# Varying an antibody Fv against Amphinase-2

The target is Amphinase-2 from Lithobates pipiens: KPKEDREWEKFKTKHITSQSVADFNCNRTMNDPAYTPDGQCKPINTFIHSTTGPVKEICRRATGRVNKSSTQQFTLTTCKNPIRCKYSQSNTTNFICITCRDNYPVHFVKTGKC

The starting Fv is: VH: EVQLVQSGAEVKKPGASVKVSCKASGYTFTNNAIHWVRQAPGQGLEWIGGIRAYDGKTFYRRKFQGRVTMTADTSTSTVYMELSSLRSEDTAVYYCARPIVTEIYDKTYWGQGTLVTVSS VL: DVQVTQSPSSLSASVGDRVTITCRSSQSLLNKLSINRLSWYLHKPGKAPQLLIYEMDNLASGVPDRFSGSGSGTDFTLTISSLQPEDFATYYCQQTLNYPLTFGQGTKVEIK

Computed backbone of the complex, before any changes:
């Protein structure tokens, strides 16, 4: 299960933020090479404004690779539709659909229930 | 479908220049970069540099600095790599590539390669 | 510049063999988001390189799961669990943490 832990570490860094919605800036974040290396603009990314625990809880009883819907809503920032790497920013509150590998979130599927 | 199509093979004399084109299709050209990699006969892969399409910012490996120029033409979705002061050791297959965009397209895309032969 | 060095330079193997190739970096490839910026490529003569693994252990799209990556920081391993006829090729690791991007010298996997 070291691979599941590494996938969870990557999920946290790509999709969970401790920043407030008010302080979050898509252009600053998405143009940081750590998020989008090699000069590439990622077309879309959603950030969950939360600590890690509530997000991990979504996968608590999962086995294998399965998509699960959150039972609670989260405050979300979606960075999307870049034009010359300048993003549109959308702040919403909604459920999330994520892929679990066993007890670990490993992939963000979409905003909303699965 | 993402495609990168390169210009055809070139034969050059030492001291000349070569300009290889790489035409991109199937994606938003100005949101991505193109990198160039070559392989000389009997050698491994060597990264030459890259260019961000939206502003033309370039990054070159130091050994090529001063001899390589990369440009992007957004109207034709084409990147060019020009290498000057050619030597026999510049004989290689030159590839353009679009690096991976994680969680969206988990693969790289490569041109078919362009053989550049430098001989007297 | 960050250097990456592969071992071995070549190996001979039979279909069905388990193959391991190592890649060692001159500095840690872990970025500030705890992501190891190490990729593995397959390259056959006359064809463009093909990405196999990115971020150390993620399979690229369309790559069979007999390929896997592992490691941390400076030491990385590509494993092919059961070698297939199409896997005879040269394999390269590449660090993508800092420019200039650098490839290992390659490992040629040949049929025994």
């Amino acid at each position: 299960k070291p691979k599941e832990d590494r996938e969870w570490e990557k999920f946290k860094t790509k999709h969970i933020t401790s920043q407030s919605v008010a302080d979050f800036n898509c252009n600053r974040t998405m143009n940081d090479p750590a998020y989008t290396p090699d000069g590439q603009c990622k077309p879309i990314n959603t950030f969950i404004h939360s600590t890690t625990g509530p997000v991990k809880e979504i996968c608590r009883r999962a086995t294998g690779r399965v998509n699960k819907s959150s039972t609670q809503q989260f405050t979300l920032t979606t960075c999307k539709n870049p034009i010359r790497c300048k993003y549109s920013q959308s702040n919403t509150t909604n459920f999330i659909c994520i892929t679990c590998r066993d007890n670990y979130p490993v992939h963000f599927v979409k905003t909303g229930k699965c | 479908e993402v495609q990168l199509v390169q210009s055809g093979a070139e034969v050059k004399k030492p001291g000349a220049s070569v300009k290889v084109s790489c035409k991109a299709s199937g994606y938003t050209f100005t949101n991505n970069a193109i990198h160039w990699v070559r392989q000389a006969p009997g050698q491994g892969l060597e990264w030459i540099g890259g260019i961000r399409a939206y502003d033309g910012k370039t990054f070159y490996r130091r050994k090529f600095q001063g001899r390589v120029t990369m440009t992007a033409d957004t109207s034709t979705s084409t990147v060019y790599m020009e290498l000057s002061s050619l030597r026999s050791e510049d004989t290689a297959v030159y590839y353009c590539a679009r690096p991976i965009v994680t969680e969206i397209y988990d693969k790289t895309y490569w041109g078919q390669g362009t053989l550049v032969t430098v001989s007297s | 510049d960050v250097q990456v060095t592969q071992s071995p330079s070549s190996l001979s193997a039979s279909v069905g063999d388990r193959v391991t190739i190592t890649c060692r970096s001159s500095q840690s490839l872990l970025n500030k988001l705890s992501i190891n910026r190490l990729s593995w490529y397959l390259h056959k003569p006359g064809k463009a390189p093909q990405l196999l693994i990115y971020e150390m252990d993620n399979l690229a799209s369309g790559v069979p799961d007999r390929f896997s990556g592992s490691g941390s920081g400076t030491d990385f391993t590509l494993t092919i669990s059961s070698l297939q006829p199409e896997d005879f090729a040269t394999y390269y690791c590449q660090q993508t943490l800092n420019y200039p991007l650098t490839f290992g010298q390659g490992t040629k996997v040949e049929i025994k």

The site spans helical residues, including Arg6, Lys10, Thr13 and Lys14, and loops around Asp32 to Pro43 and Pro82 to Cys85. Binder residues are marked VH or VL, and unmarked residues belong to the target. Numbering is sequential along each chain.

Every structure and outcome here is computed, with nothing measured in a laboratory. Each candidate is made from, and compared with, the best design so far, called the parent.

## VH threonine 30 to methionine, asparagine 31 to leucine; VL methionine 56 to glutamine

Problem: VH Asn31 hydrogen-bonds to the backbones of Cys41, Pro82, Arg84 and Cys85, while VH Thr30 grazes the last two. VL Met56 rests against Arg6. Do these substitutions improve predicted binding, or are they a liability?

Solution: They are a large liability, and the parent stays. VH Leu31 keeps only the Cys41 hydrogen bond, VL Gln56 loosens from Arg6, and the Fv shifts. Losing asparagine's amide is a plausible cause, though it is not tested alone.

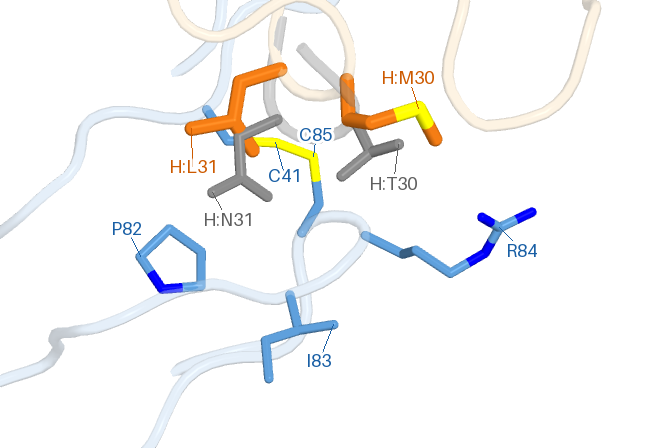
VH threonine 30 to methionine and asparagine 31 to leucine beside Cys41 and Pro82 to Cys85, with old side chains gray, new ones orange and target residues blue. Each close-up shows one of several predicted models, with close polar atoms joined by dashes; a bond that most other predictions lack is treated as absent in the text.

## VH threonine 30 to alanine, asparagine 32 to phenylalanine, isoleucine 100 to valine, isoleucine 104 to phenylalanine

Problem: VH Asn32 lies against Gln40 and VH Ile104 against Lys42 and Pro43; the other two make light contact. True or false: this set would boost predicted affinity.

Solution: False; predicted affinity goes down, and the parent stays. VH Phe32 still meets Gln40, but VH Phe104 moves to Ile44 and VH Asn31 loses Cys41. The added rings may be too bulky for the original fit.

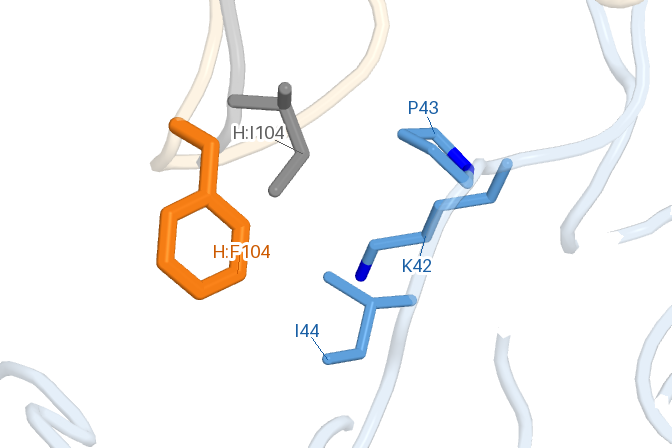
VH isoleucine 104 to phenylalanine, with Lys42, Pro43 and Ile44.

## VH asparagine 32 to tyrosine; VL asparagine 31 to aspartate, serine 34 to glycine, asparagine 58 to serine

Problem: VH Asn32 touches Gln40, VL Asn31 brushes Ala34, VL Ser34 has no stable partner, and VL Asn58 hydrogen-bonds to Lys10. Is modelled binding preserved?

Solution: No, it is reduced, so the parent remains. VL Ser58 keeps the Lys10 bond, but VH Tyr32 meets Pro43 in a shifted complex, and VH Asn31 loses Cys41. An aromatic neighbor may dislodge that asparagine.

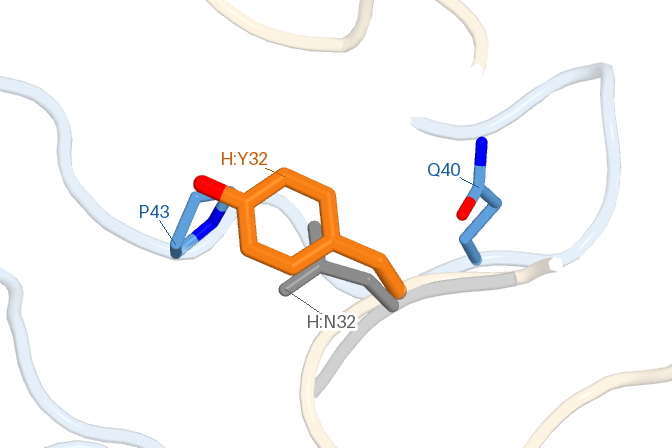
VH asparagine 32 to tyrosine near Gln40 and Pro43, with the parent overlaid on the new pose.

## VH asparagine 31 to tyrosine; VL asparagine 31 to methionine, glutamate 55 to tryptophan, tyrosine 99 to arginine

Problem: VH Asn31 links two target loops, and VL Glu55 pairs with Lys14. VL Asn31 and VL Tyr99 skim Ala34 and Asp38, respectively. Your budget covers only predicted improvements. Does this candidate qualify?

Solution: It doesn't; predicted binding falls sharply. The Fv cannot be placed reliably, so contacts offer no explanation, although removing an acid beside lysines may contribute.

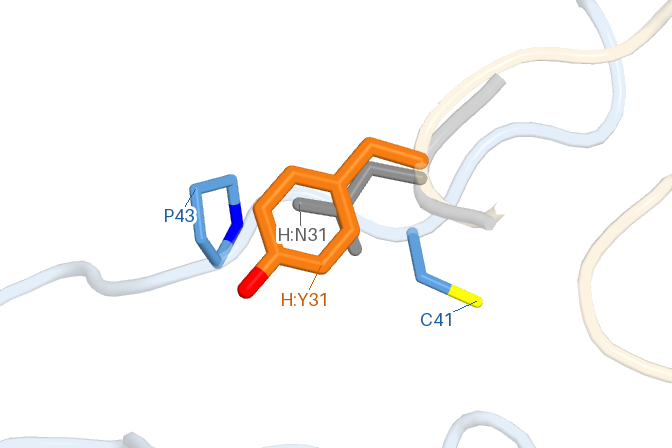
VH asparagine 31 to tyrosine near Cys41 and Pro43, with the parent overlaid on the new pose.

## VH asparagine 31 to tyrosine, isoleucine 104 to phenylalanine; VL leucine 33 to isoleucine

Problem: VH Asn31 holds the Pro82 loop, VH Ile104 covers Lys42 and Pro43, and VL Leu33 nestles among Thr13, Ala34 and Tyr35. What happens to binding?

Solution: It is predicted to deteriorate, and the parent stays. VL Ile33 keeps its partners, VH Phe104 trades Pro43 for Asn45, and VH Tyr31 lacks the bonds to Arg84 and Cys85. Tyrosine probably cannot reproduce the compact amide's geometry.

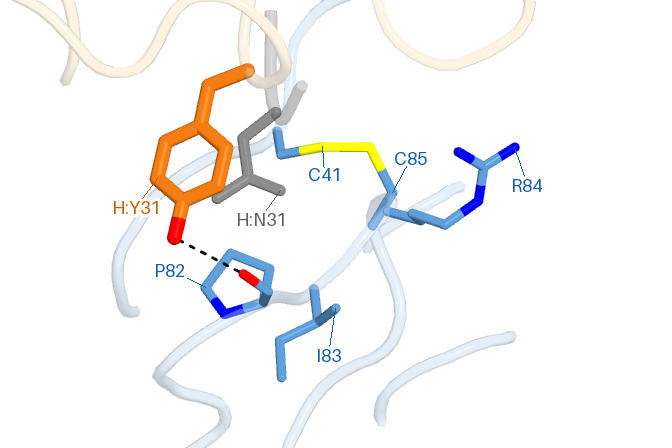
VH asparagine 31 to tyrosine, with Cys41 and Pro82 to Cys85.

## VH threonine 30 to tyrosine, asparagine 32 to proline; VL arginine 37 to aspartate, aspartate 57 to valine

Problem: VL Asp57 forms salt bridges with Arg6 and Lys10, and VH Asn32 meets Gln40; the other two only graze the target. Do these substitutions help or hurt?

Solution: They hurt predicted binding badly and are dropped. No dependable arrangement emerges. Valine cannot form salt bridges and proline may distort its loop, but neither effect is isolated.

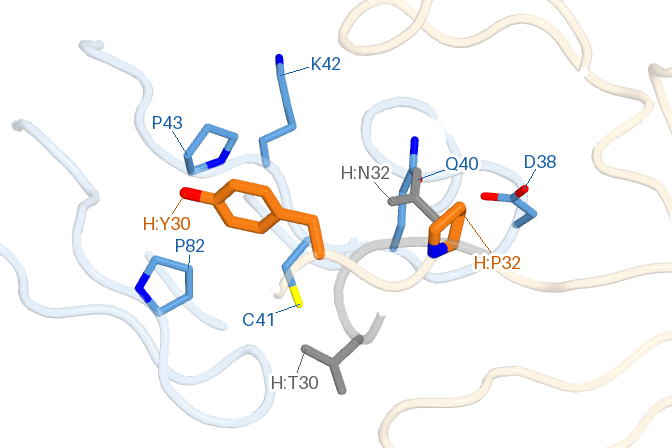
VH threonine 30 to tyrosine and asparagine 32 to proline near Gln40, Cys41 and Pro82, with the parent overlaid on the new pose.

## VH threonine 30 to alanine, threonine 102 to aspartate; VL asparagine 58 to aspartate

Problem: VH Thr30 skims Arg84 and Cys85, VH Thr102 skims Lys42, and VL Asn58 bonds to Lys10. Does this set improve predicted binding, or is it a liability?

Solution: It improves predicted binding and becomes the parent. VH Asp102 takes over the Lys42 salt bridge from VH Glu103. VL Asp58 pairs with Lys3 and Lys10 despite nearby Glu7, while VH Ala30 makes no lasting contact. Matching acids to lysines probably supplies the gain.

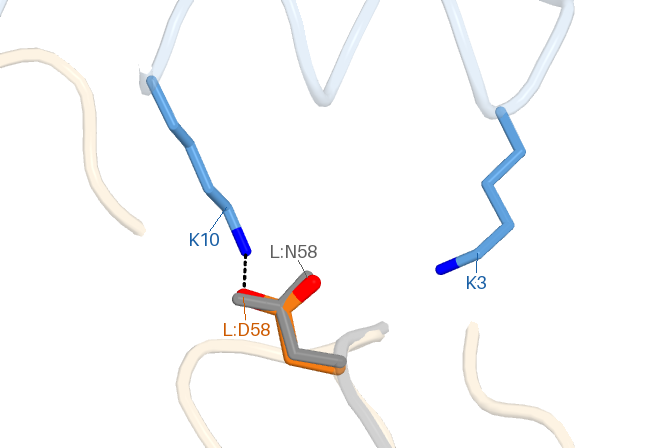
VL asparagine 58 to aspartate, with Lys3 and Lys10.

## VH histidine 35 to leucine, isoleucine 100 to tyrosine, valine 101 to glutamate; VL isoleucine 35 to aspartate

Problem: VH Val101 sits against Gln40 and Lys42, VH Ile100 brushes Gln40, and VH His35 lacks a partner. VL Ile35 skims Lys10, Thr13 and Lys14. True or false: predicted affinity would rise.

Solution: False; it goes down, and the parent stays. VL Asp35 pairs with Lys10 and Lys14, but VH Glu101 loses Gln40 and VH Arg52 leaves Gly39. Disturbed loop packing may outweigh the new salt bridges.

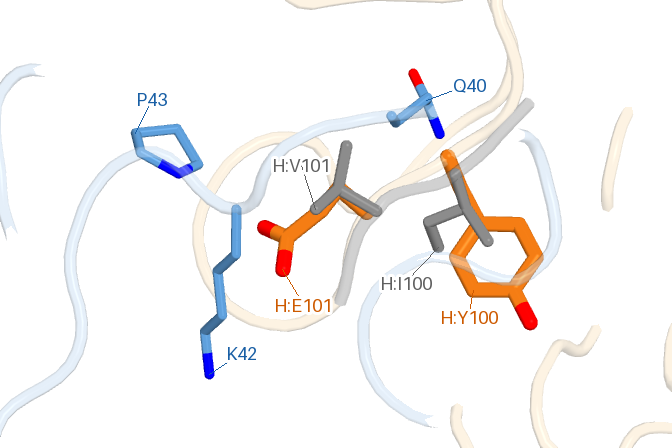
VH isoleucine 100 to tyrosine and valine 101 to glutamate, with Gln40, Lys42 and Pro43.

## VH asparagine 32 to phenylalanine, lysine 107 to serine; VL methionine 56 to alanine, leucine 101 to arginine

Problem: In this parent, VH Asn32 hydrogen-bonds to Gln40 and VL Met56 grazes Arg6; the others have no stable partners. Is modelled binding preserved?

Solution: No, it is slightly reduced, so the parent remains. VH Phe32 loses the Gln40 bond, VL Ala56 leaves Arg6, and VL Arg101 just reaches Pro37. VH Asn31 loses bonds to Pro82 and Arg84, again suggesting interference from a neighboring ring.

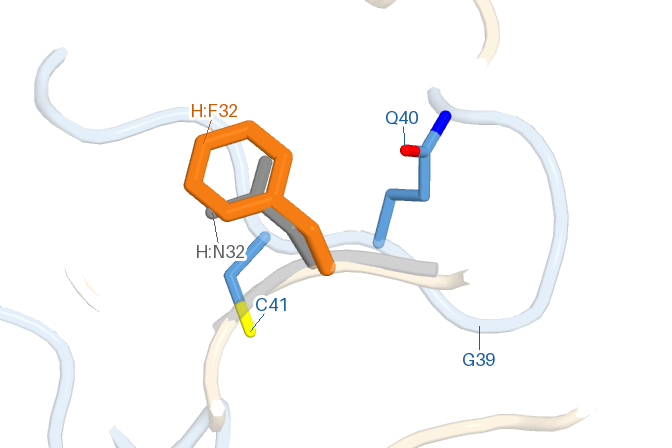
VH asparagine 32 to phenylalanine, with Gly39, Gln40 and Cys41.

## VH tyrosine 105 to histidine; VL asparagine 36 to aspartate, aspartate 58 to serine, leucine 101 to arginine

Problem: VH Tyr105 rests on Pro43 and VL Asp58 pairs with Lys3 and Lys10; the others make no lasting contact. With a budget only for predicted gains, does this candidate qualify?

Solution: It qualifies; predicted binding rises slightly, making it the parent. VH His105 keeps Pro43, VL Ser58 hydrogen-bonds to Lys10, and VL Arg101 forms a salt bridge with Asp38, whose backbone now bonds to VH His35. Engaging Asp38 may offset the lost lysine pairings.

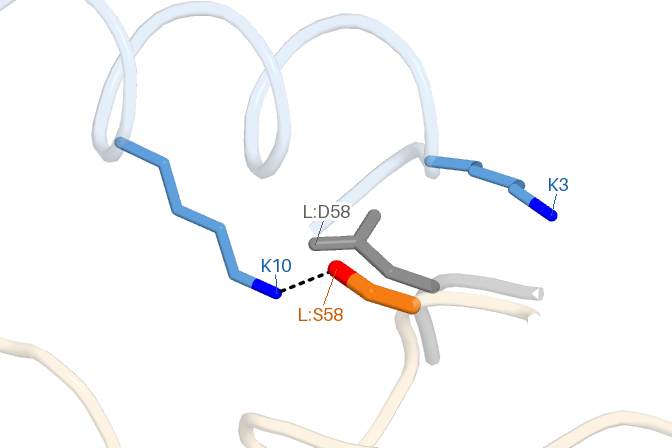
VL aspartate 58 to serine, with Lys3 and Lys10.

## VH alanine 30 to threonine, aspartate 55 to asparagine; VL lysine 32 to arginine

Problem: VL Lys32 pairs with Asp32 and touches Ala34, while neither VH residue engages the target steadily. What happens to binding?

Solution: It is expected to stay level, and the parent is kept. VL Arg32 retains the salt bridge without the Ala34 contact, and VH Thr30 only brushes Arg84 and Cys85. Conserving the positive charge probably limits the effect.

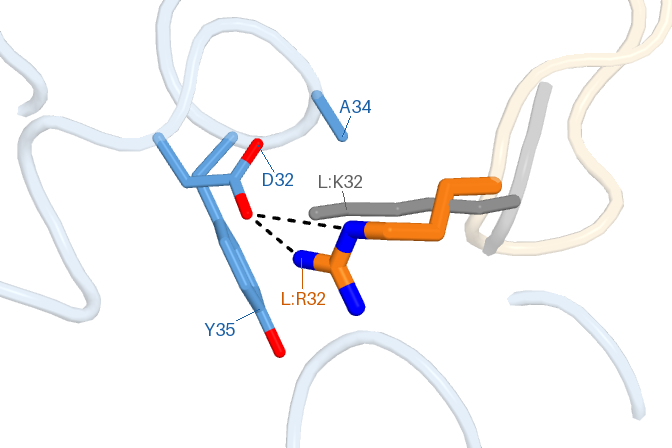
VL lysine 32 to arginine, with Asp32, Ala34 and Tyr35.

## VH arginine 52 to glutamine, proline 99 to glutamine; VL leucine 33 to threonine

Problem: VH Arg52 lies against Gly39, VH Pro99 against Asp38 and Gln40, and VL Leu33 against Thr13, Ala34 and Tyr35. Does this set help or hurt?

Solution: It hurts predicted binding and is dropped. Both glutamines disengage, VL Thr33 keeps only Ala34, and the Fv moves. These positions probably need close packing that the polar replacements fail to supply.

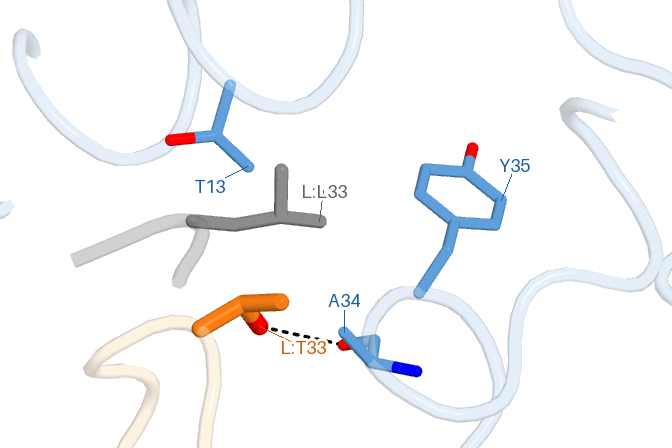
VL leucine 33 to threonine, with Thr13, Ala34 and Tyr35.

## VH valine 101 to leucine, threonine 108 to serine; VL serine 58 to asparagine

Problem: VH Val101 now touches Pro43, VH Thr108 has no partner, and VL Ser58 bonds to Lys10. Do these substitutions improve predicted binding, or are they a liability?

Solution: Neither; they are about neutral, and the parent stays. VH Leu101 meets Gln40 and VL Asn58 keeps the Lys10 bond. Similar chemistry seems to do similar work.

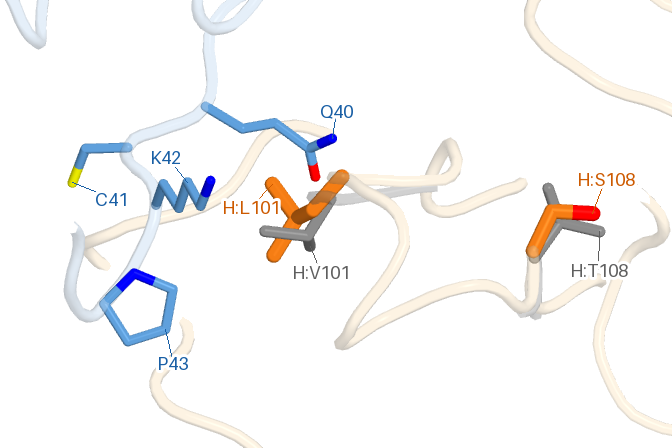
VH valine 101 to leucine and threonine 108 to serine, with Gln40 to Pro43.

## VH aspartate 55 to asparagine; VL lysine 32 to arginine, serine 34 to glycine, alanine 60 to threonine

Problem: Of these residues, only VL Lys32 has stable partners, Asp32 and Ala34. True or false: this set would boost predicted affinity.

Solution: True, it goes up slightly, and the substitutions are kept. VL Arg32 holds both partners, while the others remain unengaged. The contacts do not explain the gain.

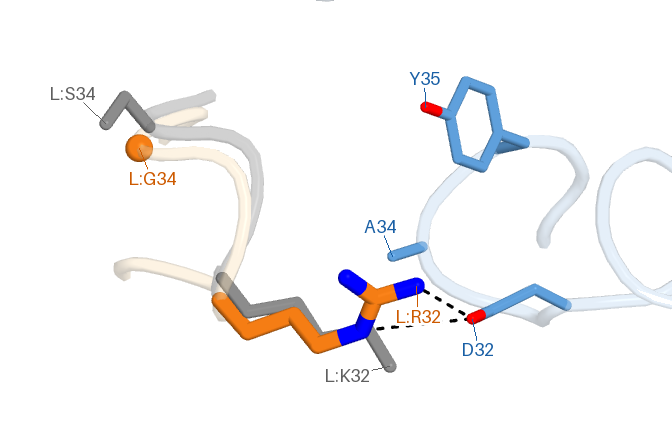
VL lysine 32 to arginine and serine 34 to glycine, with Asp32, Ala34 and Tyr35.

## The resulting design

This last candidate is the best overall, with far better predicted binding than the start: VH: EVQLVQSGAEVKKPGASVKVSCKASGYTFANNAIHWVRQAPGQGLEWIGGIRAYNGKTFYRRKFQGRVTMTADTSTSTVYMELSSLRSEDTAVYYCARPIVDEIHDKTYWGQGTLVTVSS VL: DVQVTQSPSSLSASVGDRVTITCRSSQSLLNRLGIDRLSWYLHKPGKAPQLLIYEMDSLTSGVPDRFSGSGSGTDFTLTISSLQPEDFATYYCQQTLNYPRTFGQGTKVEIK

It carries Ala30, Asn55, Asp102 and His105 in VH, and Arg32, Gly34, Asp36, Ser58, Thr60 and Arg101 in VL.

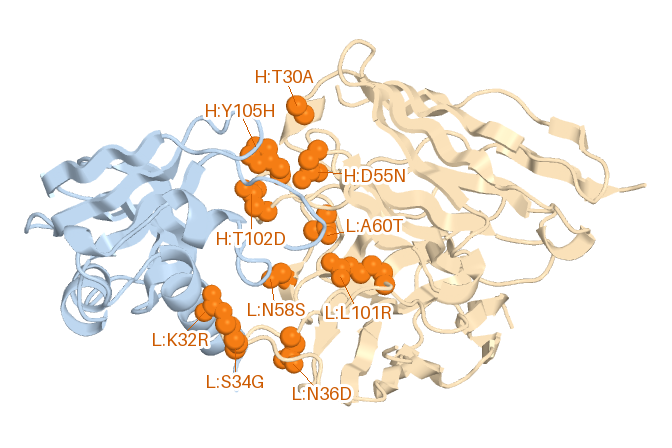
The whole complex, with the target pale blue, the binder pale orange and side chains that differ from the start as orange spheres.

## What Amphinase-2 wants from a binder

Because the substitutions come in groups, preferences at single positions are inferred. At the target loops, the predictions favor compact amides: VH Asn31 bonding to exposed backbone, and VH Asn32 beside Gln40. They also favor close packing from VH Arg52, VH Tyr54, VH Pro99 and VL Leu33, with an aliphatic side chain at VH position 101.

Around that packing, they favor complementary charges. VL Asp36, VL Glu55, VL Asp57 and VH Glu103 face the basic Arg6, Lys10, Lys14 and Lys42, while VL Arg32 and VL Arg101 meet Asp32 and Asp38. A small polar or acidic side chain at VL position 58 suits Lys10.

The predictions argue against leucine or tyrosine at VH position 31, rings at VH positions 32 and 104, hydrophobic replacements for VL Glu55 and VL Asp57, and adding polarity at the cost of packing.